Antibody Fv design against a bacterial MIP18 family-like domain-containing protein

The target is a bacterial MIP18 family-like domain-containing protein: MEEKLMRALHEVLDPEYPVNVVDLGLVRGVAYDKGKARVRLTFTSLGCPCTEIIKEDIRNRLLQVEGVQEVEIEEVFEPWSAEDISPKGRLILLQLGVT

The starting Fv, numbered sequentially along each chain: VH: QVQLPESGPRLVKPSETLSLTCSVSGESISNRLNLFTWIRQHPGKGLEWIGNINASGITLYSPSLKTRLTISIDTSKNQFYLRLNSATAADTAVYYCARSLIILSPDGSDLTLKVVWGQGTTVTVSS VL: DIVMTQSPLSLPVTPGEPASISCRSSQSLELSEGLYVLDWYLQKPGQSPQLLIYLASTRASGVPDRFSGSGSGTYFTLKISRVEAEDVGVYYCMQQTSSGVTFGQGTKVEIK

Folding the sequences together gives this model.
């Protein structure tokens, strides 16, 4: 189940960049228990003011996963740095001209 | 299915502007994961990168050409363009356009690169 | 400026034999841990270049599995396990970084 949730999260894009929230390093954990999906989410200092948009997009996407009836999103105070961006995310940002 | 014909004047006089158009058919160029590139090949020589532009209009130019070079894109016409000012005989070459596209699997686990080149057009700079 | 140096520049081969082409960069090409935007192209006589390998080791769609790429850092290799007559042409390595794109000088592969 947790693998299905992570795959689904790859479809949730950042509002400014066509890079998903997992490849940006925003997702810090995912769990599933008895129909409830839990997502631990951090945010960058890259100037993405759209916290509520990202949370709503995550919620809407995960509710489409079979077996998910409820989504809980926990904002965590874990530091984010550019090193958290996945290799795939860095390749996409290179093509977009973002360094 | 995707084709990238290059077009423009085949003869350019010294000091004039070399202008080429790449017309993309078979797909829209508005996908933000497109990268559009101009490359040239001098007679009997290897490939030389000129510059690229993405779907959002962000450019990167070869340092040796940067002061004379403009690359632009018009998504409504499905075209991108090369302008090279102050042409000299050293600019005589076959000019290619190319499109690279990053394709992500639906679950984001796989990445594929698709690349298409035009057939090339010969531009001669001569008086 | 990242300089790409290929070796050899000319490679006569006998069909059925292996072939190997190297490409060396003046700077590390690492974009991220283990990720290199280092591509290999083949330009067959009279044709536009075609992509063989991208990201140092990934075969492009439709490319036969006799072609393989490897390498890291500043040194990369294209191998053809059994050369066929249709493999003749000029092979180029190409790097892409935030500073731009450069090609190697090319390696001409011919049947002897």
């Amino acid at each position: 189940m947790e693998e299905k949730l992570m795959r689904a999260l790859h479809e949730v894009l950042d509002p400014e960049y066509p890079v998903n929230v997992v490849d940006l390093g925003l997702v810090r954990g995912v769990a599933y228990d008895k129909g409830k999906a839990r997502v631990r989410l951090t945010f960058t200092s890259l100037g993405c003011p759209c916290t509520e948009i990202i949370k709503e997009d995550i919620r809407n996407r995960l509710l489409q996963v079979e077996g998910v009836q409820e989504v809980e999103i926990e904002e965590v105070f874990e530091p984010w740095s550019a090193e958290d961006i996945s290799p795939k995310g860095r390749l996409i940002l290179l093509q977009l001209g973002v360094t | 299915q995707v084709q990238l014909p290059e077009s423009g004047p085949r003869l350019v006089k010294p000091s004039e502007t070399l202008s080429l158009t790449c017309s993309v058919s078979g797909e829209s160029i508005s996908n933000r994961l497109n990268l559009f590139t101009w490359i040239r090949q001098h007679p009997g020589k290897g490939l030389e990168w000129i510059g690229n532009i993405n779907a959002s209009g962000i450019t990167l130019y070869s340092p040796s050409l940067k002061t004379r070079l403009t690359i632009s894109i018009d998504t409504s016409k499905n075209q991108f363009y090369l302008r090279l000012n102050s042409a000299t005989a050293a600019d005589t070459a076959v000019y290619y356009c190319a499109r690279s596209l990053i394709i992500l699997s639906p679950d984001g686990s796989d990445l594929t690169l698709k690349v298409v080149w035009g057939q090339g057009t010969t531009v001669t700079v001569s008086s | 400026d990242i300089v790409m140096t290929q070796s050899p520049l000319s490679l006569p081969v006998t069909p059925g034999e292996p072939a190997s082409i190297s490409c060396r960069s003046s700077q590390s090409l690492e974009l991220s841990e283990g990720l290199y935007v280092l591509d290999w192209y083949l330009q067959k006589p009279g044709q536009s270049p075609q992509l063989l390998i991208y990201l140092a080791s990934t075969r492009a769609s439709g490319v036969p599995d006799r072609f393989s790429g490897s390498g890291s850092g500043t040194y990369f290799t294209l191998k053809i396990s059994r050369v066929e007559a249709e493999d003749v042409g000029v092979y180029y390595c190409m790097q892409q970084t935030s500073s731009g794109v450069t090609f190697g000088q090319g390696t001409k592969v011919e049947i002897k």

Every structure and binding outcome described here is a computational prediction, not a measurement.

The first trial, light-chain L55F in CDR-L2, ranks worse than the starting design. Light-chain Leu55 rests against target Leu91, whereas the phenylalanine variant cannot be placed reliably on the target. Both side chains are hydrophobic, so the size or rigidity of the ring may be the difficulty. The starting design remains the parent, the best design so far, which changes only when a trial ranks better.

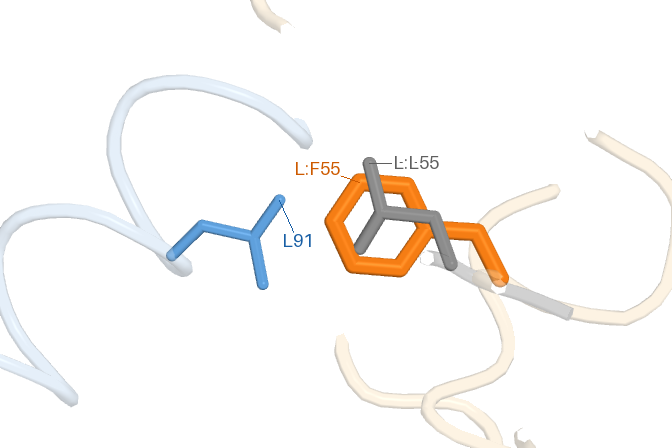
Light-chain L55F beside target Leu91, with the old side chain in gray, the new one in orange and the target in blue. Throughout, dashed lines are the polar contacts of just the one model drawn; the text follows the consensus of the predictions, so the two can differ.

Pairing heavy-chain D107E in CDR-H3 with light-chain L35K in CDR-L1 is predicted to be harmless. The pose shifts, and the longer acid meets target Glu11 instead of Arg7. The lysine gives up the leucine's packing against target Pro87 and only grazes Ala82, Glu83, Ile85 and Arg90. Contacts elsewhere come and go, with no net benefit.

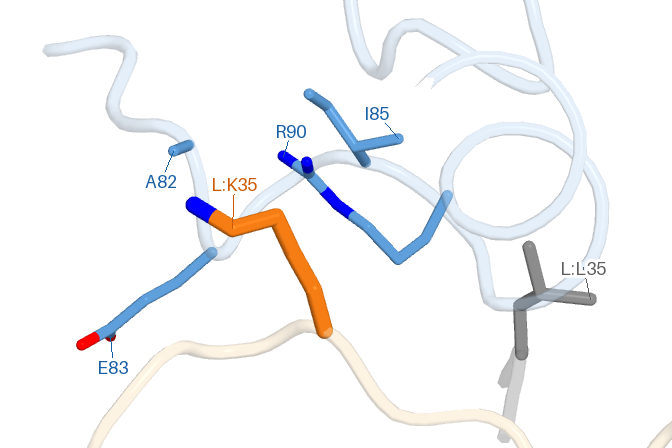
Light-chain L35K near target Ala82, Glu83, Ile85 and Arg90, with the old binder laid onto the new pose.

Heavy-chain N54D, in CDR-H2, is predicted to impair binding. The asparagine hydrogen-bonds to the backbone of target Leu96, while the variant has no dependable pose. Aspartate has nearly the same shape but carries a charge and cannot donate a hydrogen bond, which suggests that this site needs the amide as a donor.

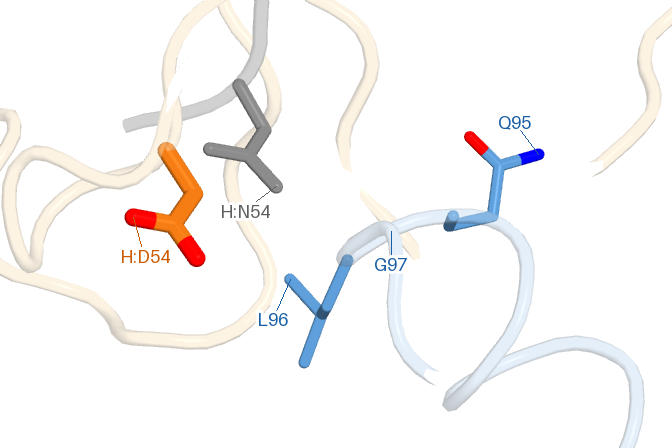
Heavy-chain N54D with target Gln95, Leu96 and Gly97.

With light-chain L35I, the ranking stays about the same. Leucine lies against target Pro87, and the beta-branched isoleucine only brushes it. As with lysine, loosening this contact seems to cost little.

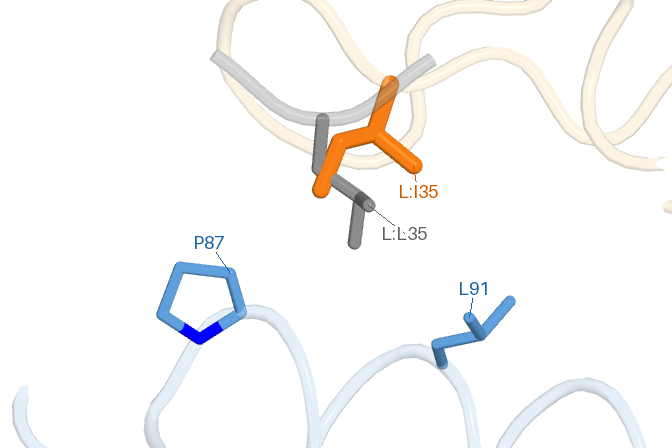
Light-chain L35I with target Pro87 and Leu91.

Heavy-chain L35N/L60N, in CDR-H1 and CDR-H2, is predicted to improve binding. Heavy-chain Leu35 could only pack against target Gln95, but Asn35 keeps that contact and adds a hydrogen bond to its backbone. Heavy-chain Leu60 had no steady partner, while Asn60 just reaches target Gly97, against which heavy-chain Ile58 now also settles. Small amides plausibly suit this accessible stretch of backbone, though neither replacement is tested alone against this parent. Both are carried forward.

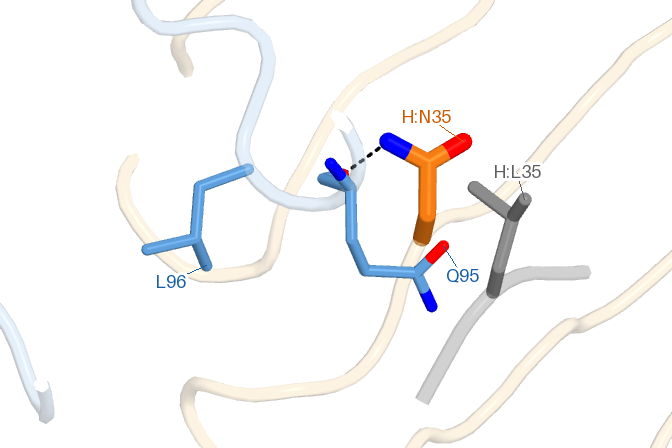
Heavy-chain L35N with target Gln95 and Leu96.

The next trial, heavy-chain N60L/I102W, ranks worse than the parent. Restoring leucine removes the light contact with target Gly97. In CDR-H3, the isoleucine lay against target Ile92 and Gln95, and the tryptophan lies against Leu91 and Gln95. Heavy-chain Leu33 and Ser100 lose their hydrogen bonds to target Gln95, although light-chain Gln96 gains one. The bulky indole may disturb this area, but the reversion could also contribute.

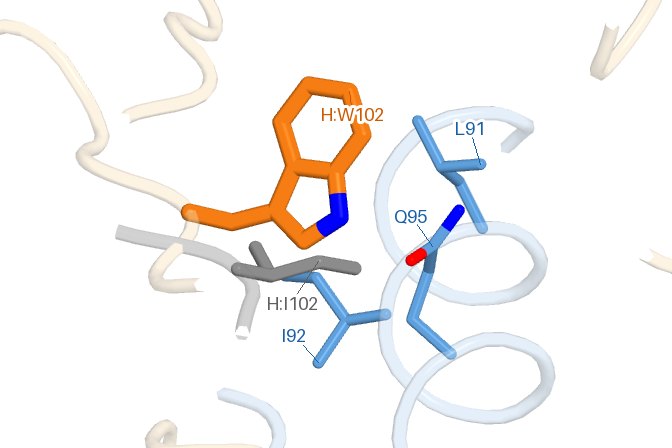
Heavy-chain I102W with target Leu91, Ile92 and Gln95.

Heavy-chain I102Q/S109W, both in CDR-H3, is predicted to be very harmful. In the parent, the isoleucine sits against target Ile92 and Gln95 and the serine skims Lys88. The variant has no reliable pose from which to read contacts. A polar group facing a hydrophobic surface, a large ring crowding the loop, or both could be responsible.

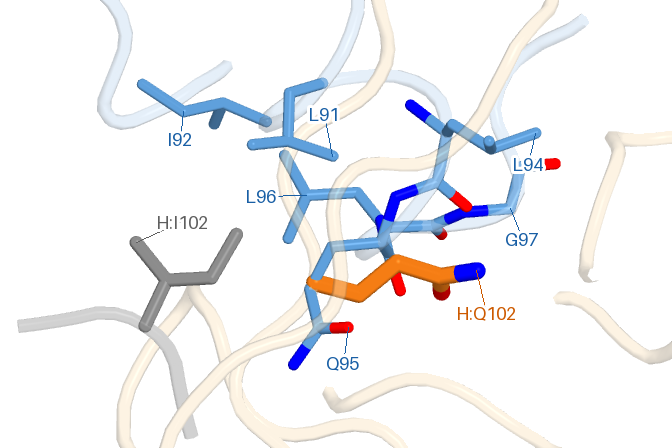
Heavy-chain I102Q laid onto the earlier design's pose, near target Leu91, Ile92 and Leu94 through Gly97.

Heavy-chain L111I in CDR-H3, together with light-chain S32N in CDR-L1, ranks far worse. The parent's leucine contacts target Lys88 and Leu91, and its serine contacts target Pro87, all on one helix. The variant's placement is uncertain. Branching closer to the backbone at the first site or extra bulk at the second might spoil the fit.

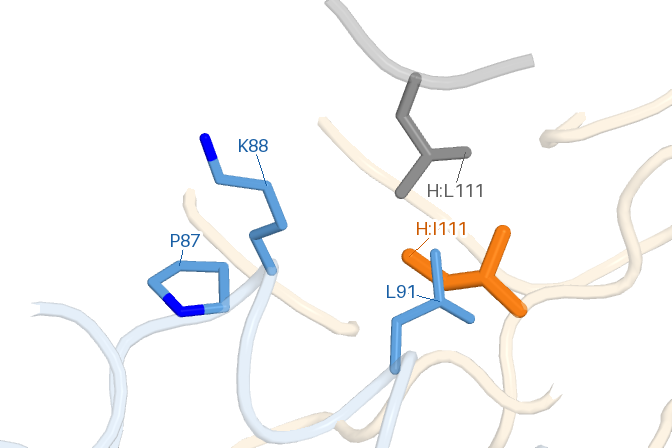
Heavy-chain L111I laid onto the earlier design's pose, near target Pro87, Lys88 and Leu91.

Heavy-chain N60S leaves predicted binding essentially unchanged. Serine touches target Gly97 as lightly as asparagine does. Heavy-chain Arg32 gains a hydrogen bond to the backbone of target Pro15, and heavy-chain Ser100 loses one to target Gln95. Either small polar residue appears acceptable, and the parent keeps asparagine.

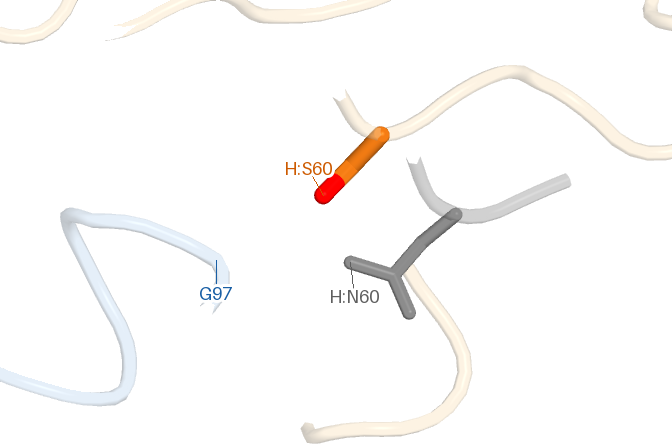
Heavy-chain N60S with target Gly97.

Combining heavy-chain L111I with light-chain S32G is predicted to impair binding severely. The parent's contacts with target Pro87, Lys88 and Leu91 again give way to an uncertain pose. The shared isoleucine is the likelier cause of both large losses, perhaps because its shape fits the helix poorly, but it is never tested alone.

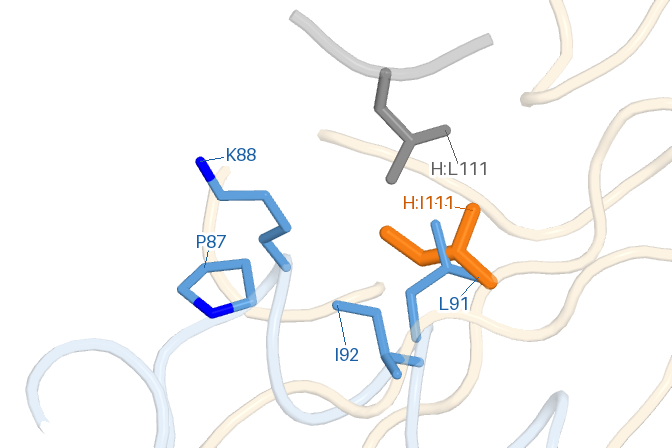
Heavy-chain L111I laid onto the earlier design's pose, near target Pro87, Lys88, Leu91 and Ile92.

Heavy-chain L101G, in CDR-H3, is predicted to be harmless. The leucine only grazes target Gln95, and glycine has no steady contact, so this side chain seems dispensable. Heavy-chain Asn60 gains a hydrogen bond to the backbone of target Gly97 as heavy-chain Ile58 leaves it, and the backbones of heavy-chain Leu33 and Ser100 lose their bonds to target Gln95.

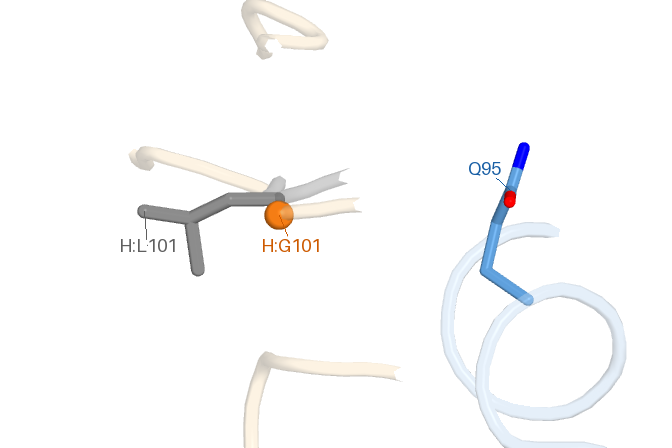
Heavy-chain L101G with target Gln95.

Heavy-chain D107H ranks about level with the parent. The aspartate lightly touches target Arg7 and His10, whereas histidine hydrogen-bonds to Glu11. The contacts around target Gln95 and Gly97 rearrange as in the previous trial. The new bond brings no overall gain, and aspartate stays.

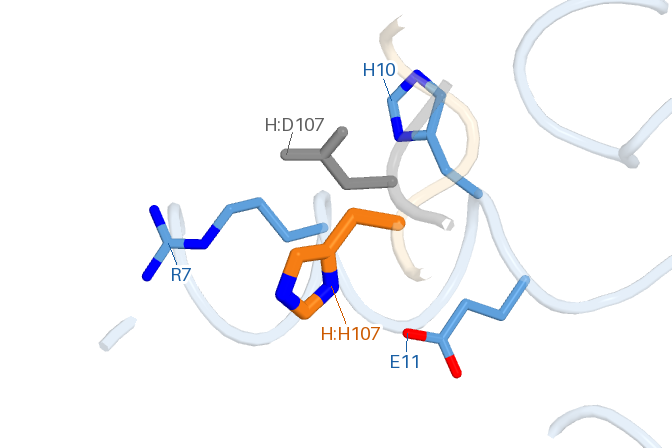
Heavy-chain D107H with target Arg7, His10 and Glu11.

Heavy-chain G108N in CDR-H3, with light-chain Q96L in CDR-L3, is predicted to be helpful. The asparagine keeps the glycine's backbone hydrogen bond to target Lys88 and uses its side chain to bond to the backbone of His10. The leucine keeps the glutamine's contact with target Leu94 and extends to Gln95. Heavy-chain Arg32 and Asn60 gain bonds to the target backbone, while heavy-chain Leu33 and Ser100 lose backbone bonds to target Gln95. An added polar anchor and a more hydrophobic partner for the helix could each explain the gain. Both replacements enter the parent.

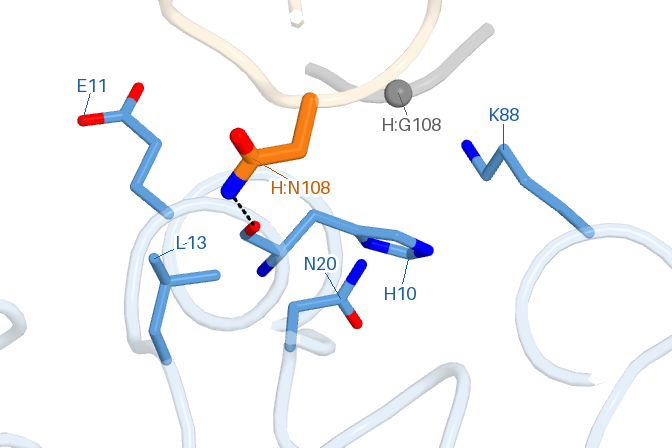
Heavy-chain G108N with target His10, Glu11, Leu13, Asn20 and Lys88.

A trial of heavy-chain N54G with light-chain L96Y ranks worse. Glycine cannot make the asparagine's side-chain bond to the backbone of target Leu96. Tyrosine trades the leucine's packing against target Leu94 and Gln95 for glancing contacts with Leu91 and Leu94, and light-chain Ser98 loses touch with target Thr99. Either replacement could account for the decline.

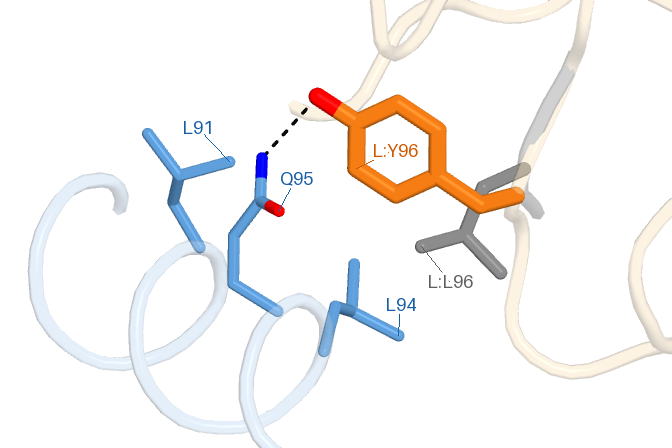
Light-chain L96Y with target Leu91, Leu94 and Gln95.

On its own, heavy-chain L111F is predicted to improve binding. In this parent the leucine packs against only target Leu91, while phenylalanine spans Leu91, Ile92 and Gln95, taking over the latter two from heavy-chain Ile102. Heavy-chain Asn108 also meets target Leu13 and moves its backbone hydrogen bond from target Lys88 to Asn20. The broad, flat ring probably covers the helix face more fully, and it is carried forward.

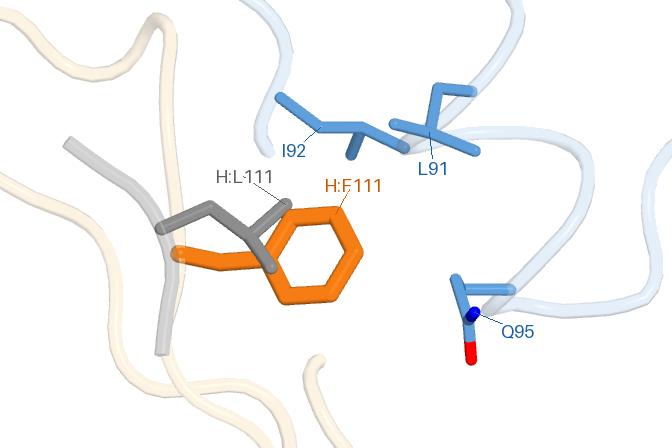
Heavy-chain L111F with target Leu91, Ile92 and Gln95.

Light-chain S32G/L35D makes little difference to the ranking. Both original residues rest against target Pro87. Glycine now only brushes target Pro87 and Arg90, while aspartate forms a salt bridge with Lys88. Heavy-chain Arg32 loses its bond to the backbone of target Glu16, so gains and losses may cancel. Tolerance of glycine here adds to the suspicion of heavy-chain L111I, although the parent differs.

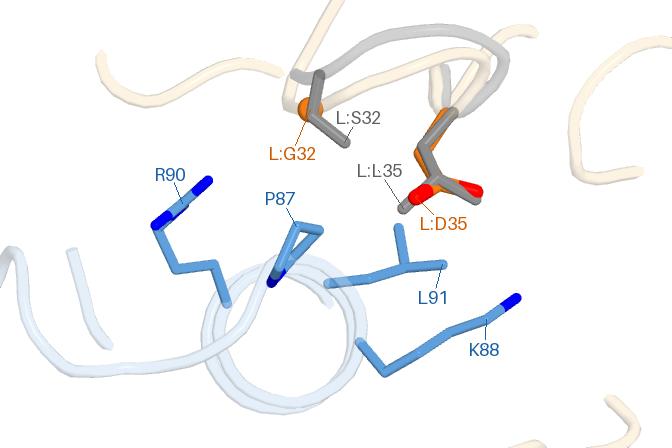
Light-chain S32G/L35D with target Pro87, Lys88, Arg90 and Leu91.

Heavy-chain I58L/S109D, in CDR-H2 and CDR-H3, is predicted to be harmful. The leucine contacts target Val98 where the isoleucine contacted Tyr17. The serine's hydrogen bond to target Asp23 disappears, and the aspartate only skims Lys88. Heavy-chain Asn108 loses target Leu13 and Asn20, and heavy-chain Asp110 loses its salt bridge to target Lys88. Repulsion from target Asp23 may displace the loop, though the two replacements are not separated.

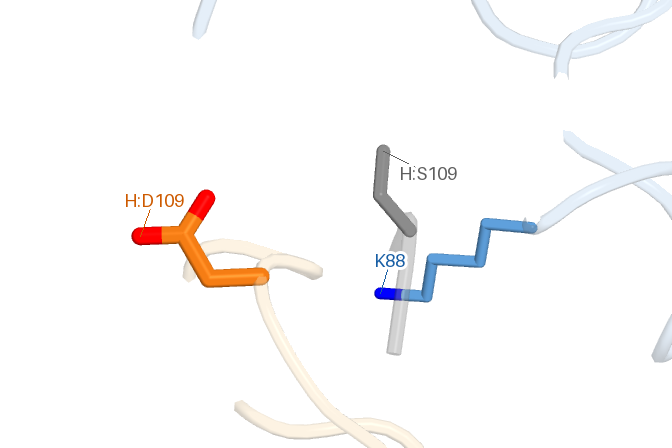
Heavy-chain S109D near target Lys88, with the old binder laid onto the new pose.

Heavy-chain L113H, in CDR-H3, ranks worse than the parent. Both side chains make only slight contact with target Gln95, so the local contacts do not explain the result. The effect may be indirect: despite some added packing elsewhere, heavy-chain Arg32 and Ser109 lose their hydrogen bonds to target Glu16 and Asp23, respectively.

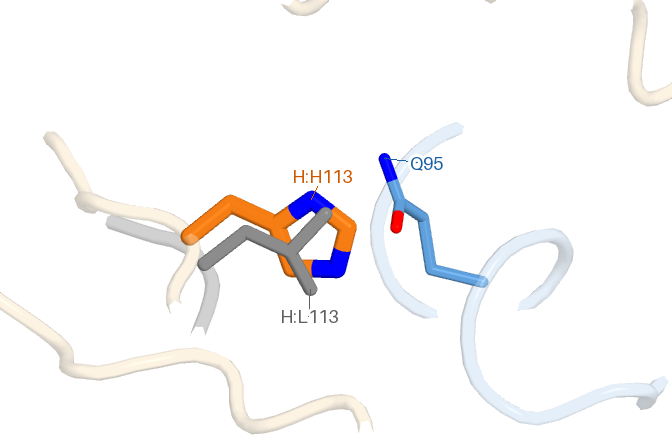
Heavy-chain L113H with target Gln95.

The best design overall carries heavy-chain L35N/L60N/G108N/L111F and light-chain Q96L. It ranks far better than the start, and its interface is predicted with confidence.

Its sequence: VH: QVQLPESGPRLVKPSETLSLTCSVSGESISNRLNNFTWIRQHPGKGLEWIGNINASGITNYSPSLKTRLTISIDTSKNQFYLRLNSATAADTAVYYCARSLIILSPDNSDFTLKVVWGQGTTVTVSS VL: DIVMTQSPLSLPVTPGEPASISCRSSQSLELSEGLYVLDWYLQKPGQSPQLLIYLASTRASGVPDRFSGSGSGTYFTLKISRVEAEDVGVYYCMQLTSSGVTFGQGTKVEIK

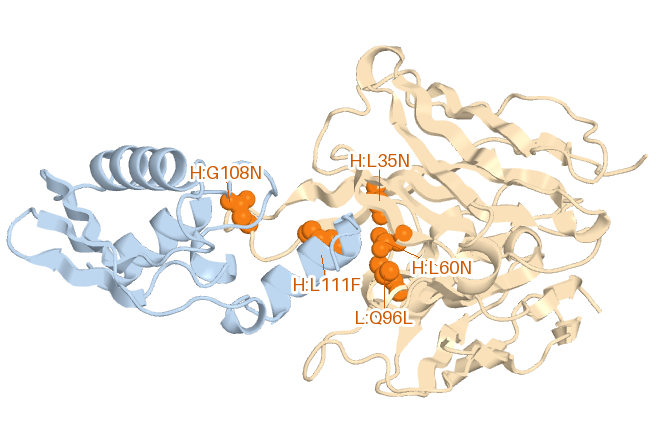
The final complex, with the target in pale blue, the binder in pale orange and the side chains that differ from the start as orange spheres.

Against this target, the predictions favor hydrophobic cover for the helix from Pro87 to Leu96. An aromatic ring at heavy-chain 111 has the clearest support, since that replacement improves the ranking by itself. Leucines at light-chain 31, 55 and 96 and isoleucine at heavy-chain 102 supply the surrounding packing.

Around this patch, the predictions favor side chains that hydrogen-bond to the target backbone. Heavy-chain Asn35, Asn54 and Asn60 follow target Gln95 through Gly97, heavy-chain Arg32 engages target Asp14 through Glu16, and heavy-chain Asn108 reaches target His10. Heavy-chain Ser109 and Asp110 add a hydroxyl for target Asp23 and a negative charge for target Lys88. Heavy-chain 101 and 107 and light-chain 35 tolerate the alternatives tried, and heavy-chain 60 accepts serine.

The predictions argue against phenylalanine at light-chain 55, aspartate at heavy-chain 54 and histidine at heavy-chain 113. With less certainty, because the evidence comes from paired replacements, they also disfavor isoleucine at heavy-chain 111, glycine at heavy-chain 54, tryptophan or glutamine at heavy-chain 102, a bulky or acidic residue at heavy-chain 109, and tyrosine at light-chain 96.